# Minibinder edits against a Bifidobacterium DUF6932 protein

The target is a DUF6932 family protein from an unclassified Bifidobacterium.

Target sequence: MTLPTLEEFRKLEVLPYTRPSDPLSCTEEDVEGLFLFSQQRKSIWRCFMDWQKRVLRLFGSARFWLNGSFVTIKENPHDIDVVVIVSRKSFREAITLHSTEFADLTTHNDSDGNRVQPCSGMVDSFITVEEPKILGYWDNLWSSVNTDKHYLSDGITRKRYLEVTPA

Starting binder sequence: DEELEDFAFLFISGGNEEEFYKYAKKNKKLKAILRILRNLIRAYKEEFEKFEEIQKEFEKALKILEKVLEEED

Here is the predicted structure of the unmutated complex.
């Protein structure tokens, strides 16, 4: 299954939900072909690509799930939502041996309780382990559309998200 | 059931609650790591706010982390 054209996507507004729910596999080239239709999106993607290189250097290998308003028809999303999926061993090693870089690459609260996101806020990222139960919770969360998405047509309650393979 | 109770600790420790607590009691470098873990769990808790069962596991992990981090020399 391939991504729609931008013309088709403007009518769909979101990627269509599938049963069973799973991410739509695509390449970085596929994302660039569809989702960079505003300057804000281009800025987010540029930072995502630099951030992704840092993630891959830290963990060696990782899977990347992409979601949020970036993966919808919203003209100017605030950020891109990302889940980084790594082995349990890689996660443990990174947080124990490279804790500062680990913290810099993920969404967290600072000491004052303020939310901090990578890339000056343009990447909202969570690093998790490749465990079916944990990924099931992310899939459940990311296949749903919240009712507070005013930029989408009424009645859109389910959607799909992406898995992007690095080049 | 036991797997659900371990969700947050599986995520943050890759193991079990007892090993996590043991590491938390050790040295100053572990406190810096524990602060990072606390901050991550808080963000996870916000992200999954509608999933009541995993909220309980995040709350357990945070309670342990806050207790250990409040200990001072």
């Amino acid at each position: 299954m391939t991504l729609p054209t931008l013309e088709e996507f403007r009518k769909l507004e979101v990627l269509p939900y599938t049963r069973p729910s799973d991410p739509l596999s695509c390449t970085e080239e596929d994302v660039e072909g569809l989702f960079l239709f505003s300057q804000q999106r281009k800025s987010i993607w540029r930072c995502f690509m630099d951030w992704q290189k840092r993630v891959l250097r830290l963990f060696g290998s990782a899977r990347f799930w992409l979601n949020g308003s970036f993966v919808t028809i919203k003209e100017n999303p605030h950020d891109i939502d990302v889940v980084v999926i790594v082995s349990r061993k890689s996660f443990r090693e990174a947080i124990t041996l490279h804790s500062t870089e680990f913290a810099d690459l993920t969404t967290h609260n600072d000491s004052d309780g303020n939310r901090v996101q990578p890339c000056s806020g343009m990447v909202d990222s969570f690093i998790t382990v490749e465990e079916p139960k944990i990924l099931g919770y992310w899939d459940n969360l990311w296949s749903s559309v919240n009712t507070d998405k005013h930029y989408l047509s009424d009645g859109i309650t389910r959607k799909r998200y992406l898995e992007v393979t690095p080049a | 059931d036991e797997e659900l109770e371990d969700f947050a600790f599986l995520f943050i420790s890759g193991g079990n609650e007892e090993e996590f607590y043991k590491y938390a009691k050790k040295n100053k470098k572990l406190k810096a790591i524990l602060r990072i873990l606390r901050n991550l769990i808080r963000a996870y808790k916000e992200e999954f706010e509608k999933f009541e069962e995993i909220q309980k596991e995040f709350e357990k992990a945070l309670k342990i982390l806050e207790k250990v981090l409040e200990e001072e020399d």

All structures here are predicted, and every outcome comes from comparing computed interfaces rather than from measurement.

## Mutant 1: F11L, N39D, E47D

The binder's F11 rests on target F91, and its N39 hydrogen-bonds to the backbone of target N109. Binder E47 forms a salt bridge with target R115 and lies against F126 and W138, near the acidic D81 and D124. How would you describe the predicted impact of these edits on binding?

Negative, so the starting design stays. L11 has no steady contact, D39 loses the hydrogen bond, and D47 keeps the salt bridge but no longer reaches W138. Any of these losses could contribute.

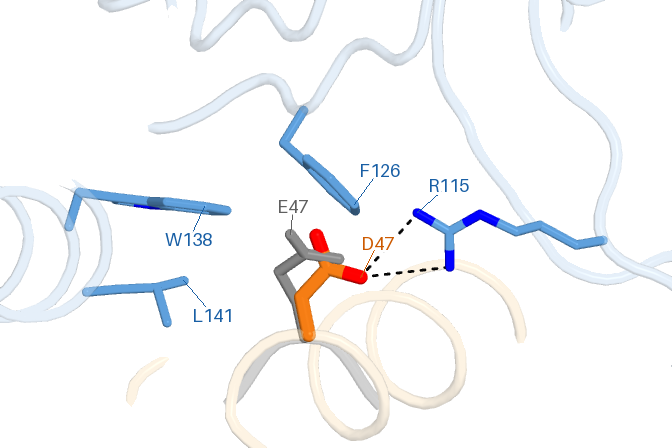
E47D is shown with target R115, F126, W138 and L141, with the old side chain gray, the new one orange and target residues blue. The close-ups each come from a single predicted structure, whose polar contacts are dashed; the text counts only contacts that most of the models share.

## Mutant 2: F11M, E46M, F48N

Binder F11 touches target F91, binder E46 pairs with target R115, and binder F48 sits against target Y137, W138 and L141. Is this mutant predicted to out-bind the best design so far?

No, it falls far short, with no reliable placement on the target. Giving up two aromatic rings and a salt bridge together probably removes too much of the interface.

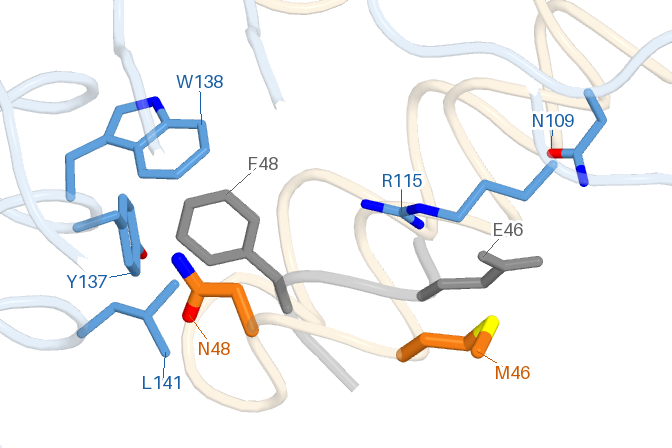
F48N and E46M are overlaid on the earlier pose, near target R115, Y137, W138 and L141.

## Mutant 3: I54F

I54, in the binder's fourth helix, leans on target Y137. Where should I54F rank against the best design so far in predicted binding?

Below it. F54 still touches Y137, and the contacts do not explain the drop. The larger, flat ring may simply fit less comfortably than isoleucine.

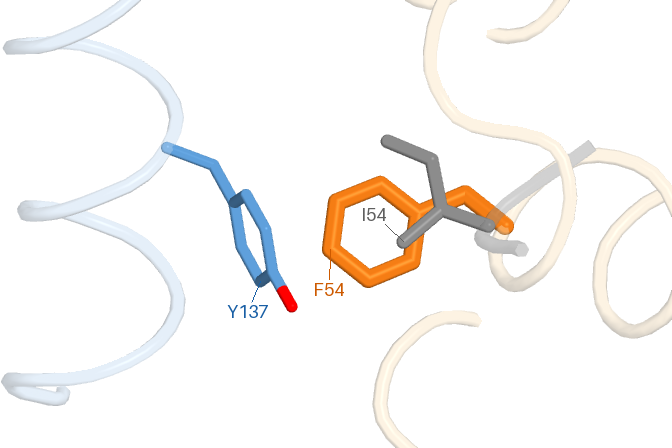
I54F is shown beside target Y137.

## Mutant 4: L37H, L40Q, R42I

In the binder's third helix, L37 touches target I95, L40 touches target F102, and R42 only grazes target N109. What effect are these edits expected to have on binding?

A strongly negative one, and the complex cannot be modelled with confidence. Two leucines facing hydrophobic target residues become polar, which is a plausible cause, though R42I may also play a part.

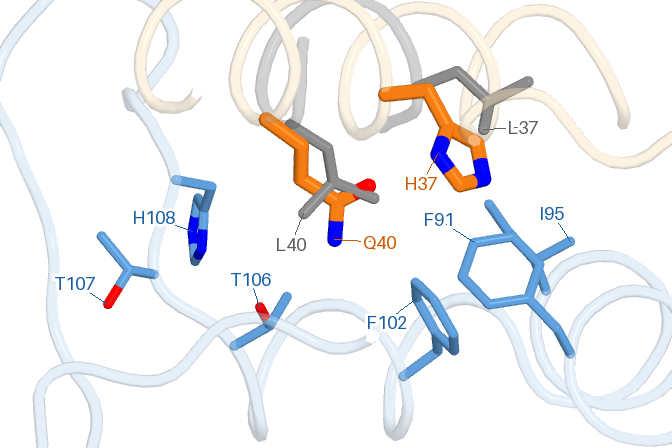
L40Q and L37H are overlaid on the earlier pose, near target F91, I95 and F102.

## Mutant 5: L10M, I33V, E47L

Binder L10 has no steady contact, binder I33 rests on target I95 and T96, and binder E47 pairs with target R115. Can this mutant beat the best design so far in predicted binding?

No, it is far behind, and its position on the target is uncertain. Leucine cannot form a salt bridge with R115, making E47L a suspect, but the edits are not separated.

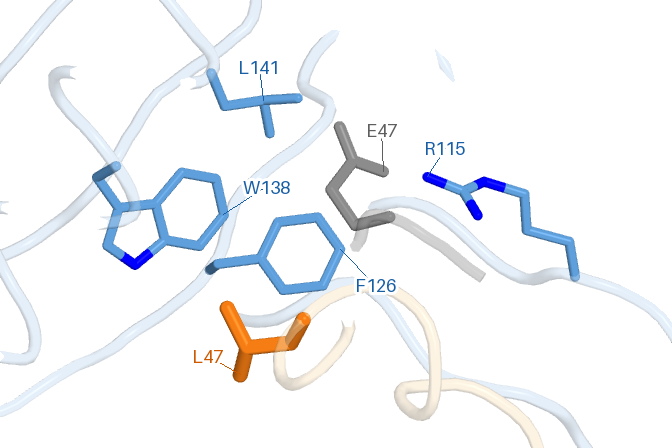
E47L is overlaid on the earlier pose, with target R115, F126, W138 and L141.

## Mutant 6: Y44F, E47K, F48H

Binder Y44 lies against target F126 and W138 and hydrogen-bonds to the backbone of I127. Binder E47 pairs with target R115, and binder F48 covers target Y137, W138 and L141. How should this mutant rank against the best design so far in modelled binding?

Far below it, with no dependable binding pose. Y44F removes a hydrogen-bonding hydroxyl, E47K puts a positive charge near the target's arginine, and F48H makes a hydrophobic contact more polar. All three could hurt.

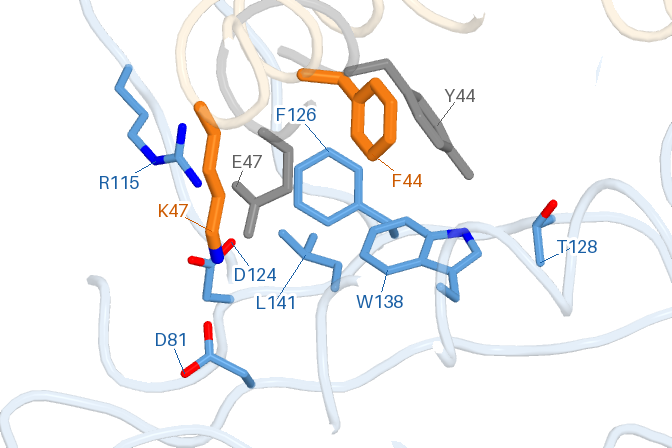
E47K and Y44F are overlaid on the earlier pose, near target D81, R115, D124, F126 and W138.

## Mutant 7: I33V, Y44Q, F51H

Binder I33 touches target I95 and T96, while binder Y44 contacts target F126, W138 and the I127 backbone. F51, in a binder loop, rests on target Y137, N140 and L141. How would you describe the likely impact on binding?

Positive, in the prediction, and all three edits carry forward. V33 and Q44 keep their predecessors' contacts, including the hydrogen bond, while H51 only brushes the target. Binder L10 gains contacts with target R88, E131 and I134. The smaller side chains may let the binder settle differently, but no single edit can take the credit.

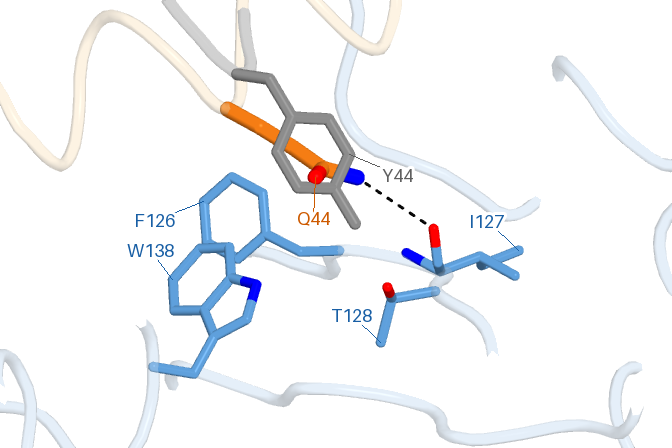
Y44Q is shown with target F126, I127, T128 and W138.

## Mutant 8: V33H

Binder V33 sits against I95 and T96 on a target helix. Is V33H expected to out-bind the best design so far?

No, it falls short. H33 keeps T96 but loses I95, and several contacts from the binder's first helix disappear. A polar ring probably suits I95 less well than a branched hydrocarbon does.

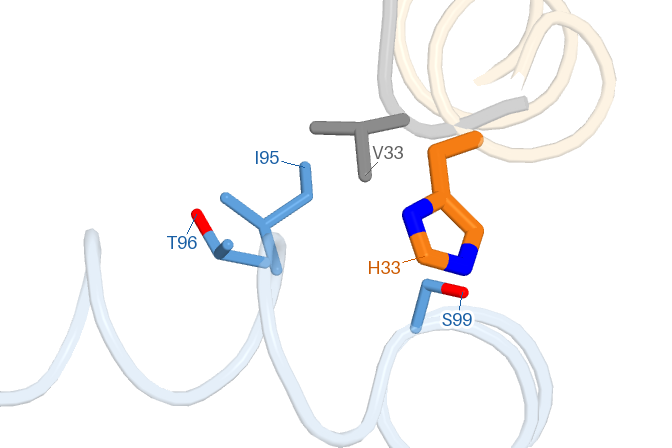
V33H is shown with target I95, T96 and S99.

## Mutant 9: L40M

Binder L40 now touches both F91 and F102 on the target. Where does L40M belong relative to the best design so far in predicted binding?

Above it, so the edit is kept. M40 holds both aromatic contacts and also reaches target T106. Methionine is still hydrophobic, but its longer, unbranched side chain probably follows this surface more closely.

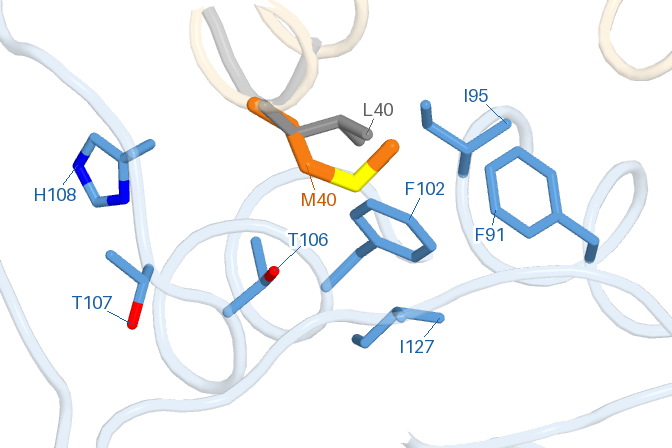
L40M is shown among target residues including F91, F102 and T106.

## Mutant 10: E5D

E5, in the binder's first helix, has no steady contact with the target. What is the predicted impact of E5D on binding?

Negligible, and the edit is not kept. D5 gains a salt bridge with target R92, while binder F11 loses target I134. The changes may offset each other, or the charge pair may be too exposed to water to add much.

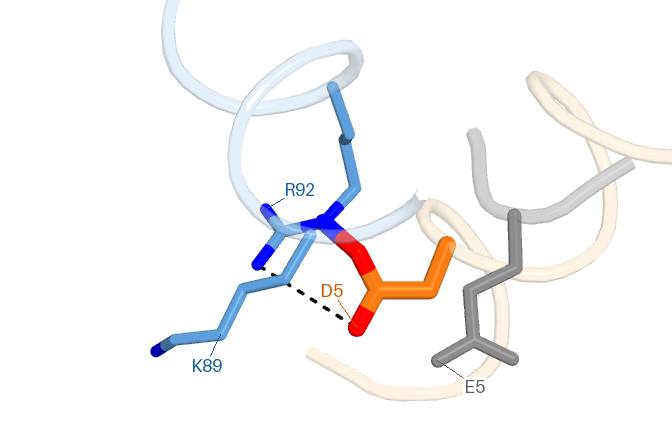
E5D is shown with target K89 and R92.

## Mutant 11: V33P, E47V, F48I

Binder V33 touches target I95 and T96. Binder E47 contacts target R115, F126 and W138, and binder F48 spans target Y137, W138 and L141. Can this mutant out-bind the best design so far in the model?

No, it trails by a wide margin. P33 keeps both contacts, but V47 loses the salt bridge and W138, and I48 misses L141. Shrinking these two neighbors probably leaves the aromatic patch poorly covered, and proline may also strain the helix.

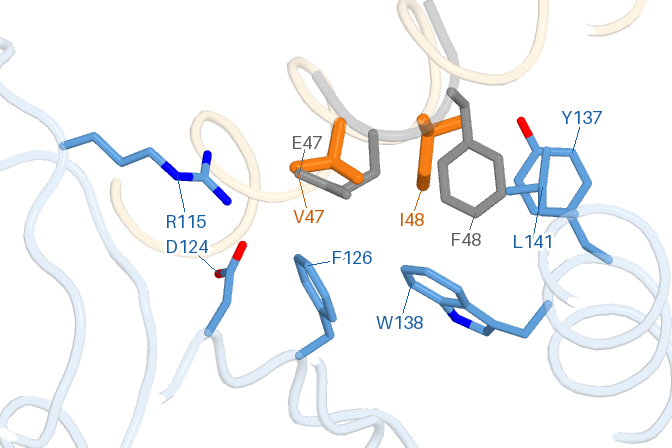
E47V and F48I are shown with target R115, F126, Y137, W138 and L141.

## Mutant 12: A8S, M40P, E46N

Binder A8 makes no steady contact, binder M40 touches target F91, F102 and T106, and binder E46 bonds with target N109 and R115. How should this mutant be ranked against the best design so far in computed binding?

Far below it, and no convincing complex emerges. Proline lacks methionine's reach and can disrupt a helix, while asparagine has no charge to offer R115. Either could account for the fall.

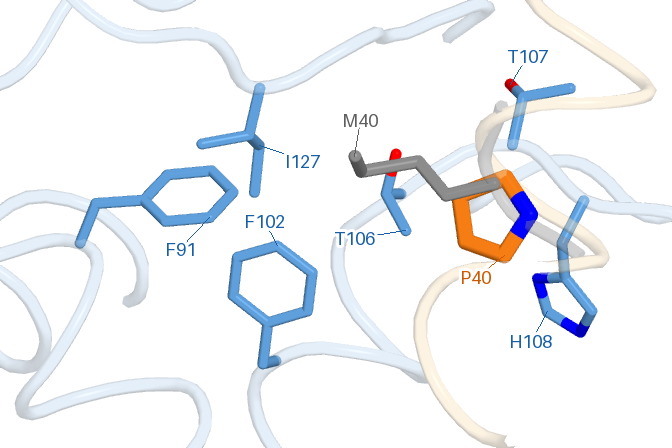
M40P is overlaid on the earlier pose, near target F91, F102 and T106.

## Mutant 13: L10E

Binder L10 has no steady target contact in the current model. How would you describe the expected impact of L10E on binding?

Negligible, so the best design so far stands. E10 forms a salt bridge and a backbone hydrogen bond with target R88, but also sits near the negative E131. Attraction and repulsion may roughly cancel.

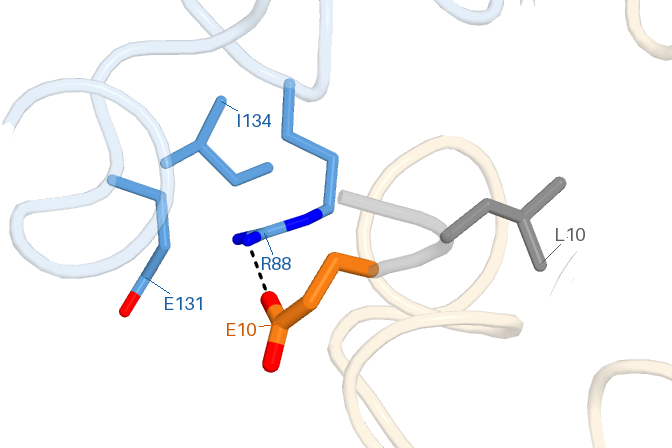
L10E is shown with target R88, E131 and I134, with the old binder overlaid on the new pose.

## Mutant 14: L4M, I12L, A43E

Binder L4 has no steady contact, binder I12 grazes target R88, and binder A43 sits against T107 and H108 of the target. Is this mutant predicted to out-bind the best design so far?

No, it falls short. M4 reaches target R92, L12 reaches target I134, and E43 bonds with target N109 and R115. However, position 43 loses T107, binder N39 loses N109 and binder M40 loses T106. The larger glutamate may push this stretch of helix away, though it is not tested alone.

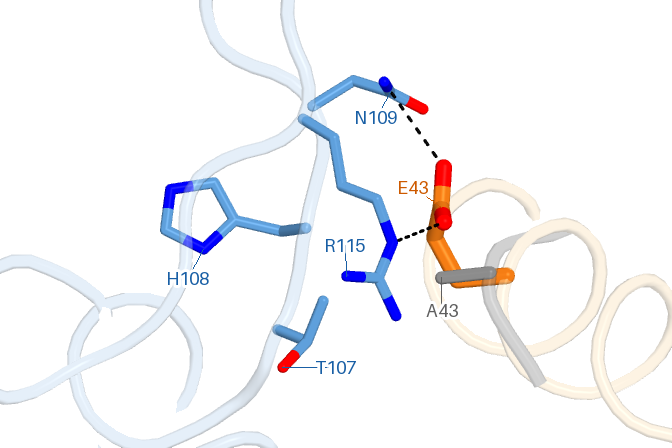
A43E is shown with target T107, H108, N109 and R115.

## Mutant 15: L4Q

L4, near the start of the binder's first helix, has no lasting contact with the target. Where should L4Q rank against the best design so far in predicted binding?

Level with it, and the edit is dropped. Q4 makes no steady contact either, which probably explains why polarity matters little here.

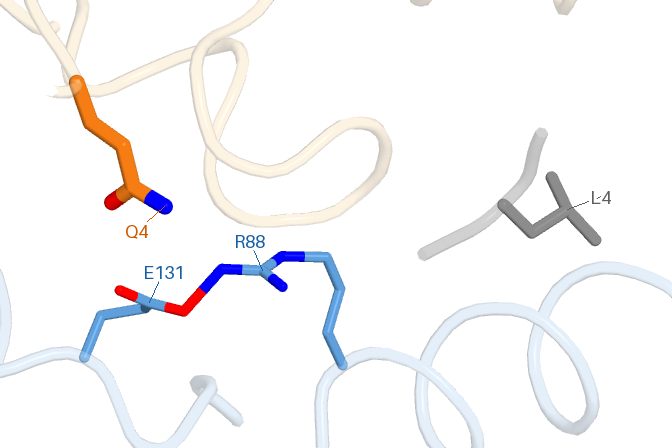
L4Q is shown with target R88 and E131, with the old binder overlaid on the new pose.

## Mutant 16: D1M

D1, the binder's first residue, makes no steady target contact. What impact is D1M expected to have on binding?

Next to none, so the edit is not kept. M1 also stays off the target, and the loss of binder F11's contact with target I134 has little apparent effect.

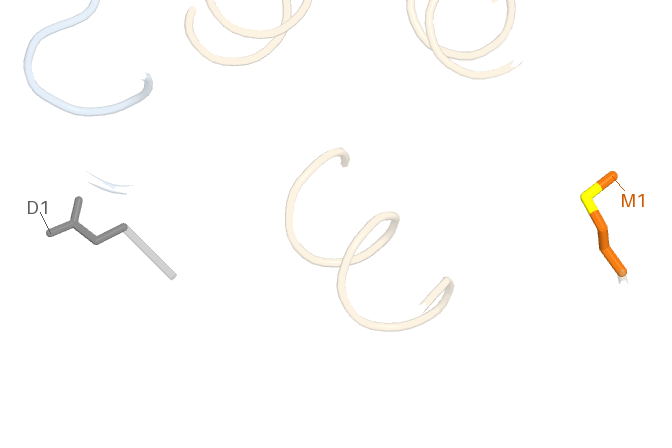
D1M is shown with the old binder overlaid on the new pose and no target residue close enough to draw.

## Mutant 17: V33L, L37M, F48W

Binder V33 touches target I95 and T96, binder L37 touches target F91 and I95, and binder F48 touches target Y137, W138 and L141. Can this mutant surpass the best design so far in predicted binding?

No, it falls far short and cannot be placed confidently. All three positions stay hydrophobic, so shape is the likelier problem: the larger L33 and W48 may crowd the interface.

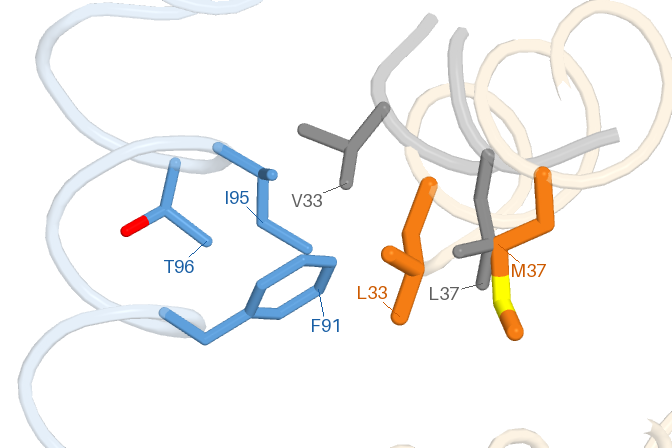
V33L and L37M are shown with target F91, I95 and T96.

## Mutant 18: L10E, A43P, E72L

Binder L10 and E72 have no steady contacts, and binder A43 rests on target T107 and H108. How should this mutant rank against the best design so far in modelled binding?

Above it, and all three edits are kept. E10 pairs with target R88 and touches E131 and I134, P43 keeps alanine's contacts, and L72 stays clear. Binder M40 trades target T106 for I127. L10E alone only tied, so the gain probably needs at least one other edit. Compact proline may adjust how the helix meets the target, but the contacts do not settle this.

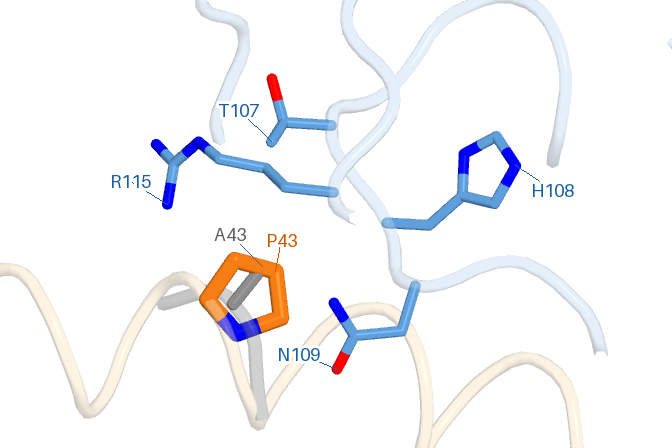
A43P is shown with target T107, H108, N109 and R115.

## The overall best design

Mutant 18 is predicted to bind far better than the start, with a confidently modelled interface. It carries L10E, I33V, L40M, A43P, Y44Q, F51H and E72L.

Final binder sequence: DEELEDFAFEFISGGNEEEFYKYAKKNKKLKAVLRILRNMIRPQKEEFEKHEEIQKEFEKALKILEKVLEELD

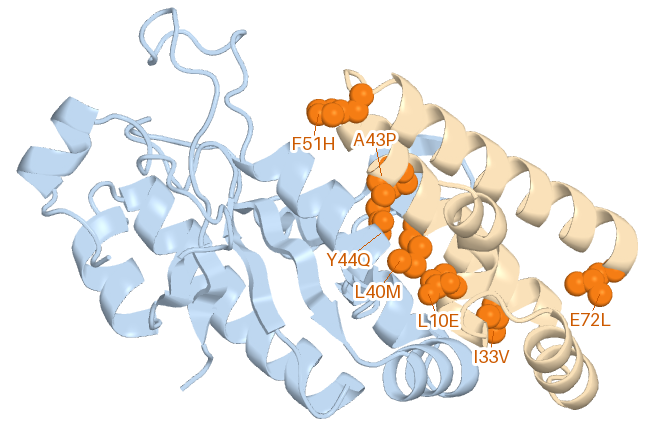
The final complex is shown with the target pale blue, the binder pale orange and side chains that differ from the start as orange spheres.

## What this target wants

The binder's third helix carries most of the interface. The predictions favor hydrophobic side chains facing target F91, I95 and F102: valine at binder position 33, leucine at 37 and methionine at 40, the one gain traced to a single edit. Binder F11 adds to this patch, while binder F48 and I54 cover the region around target Y137.

The favored designs keep binder E46 and E47 paired with target R115. They have a compact residue at binder position 43, and a side chain at 44 that can hydrogen-bond to the target's I127 backbone. Every mutant replacing E46, E47 or F48 ranks lower, although each also carries other edits.

The predictions argue against histidine at binder position 33 and phenylalanine at 54, and more tentatively against polar residues at 37 and 40. Single edits at binder positions 1, 4, 5 and 10 change predicted binding little, even when they add a salt bridge.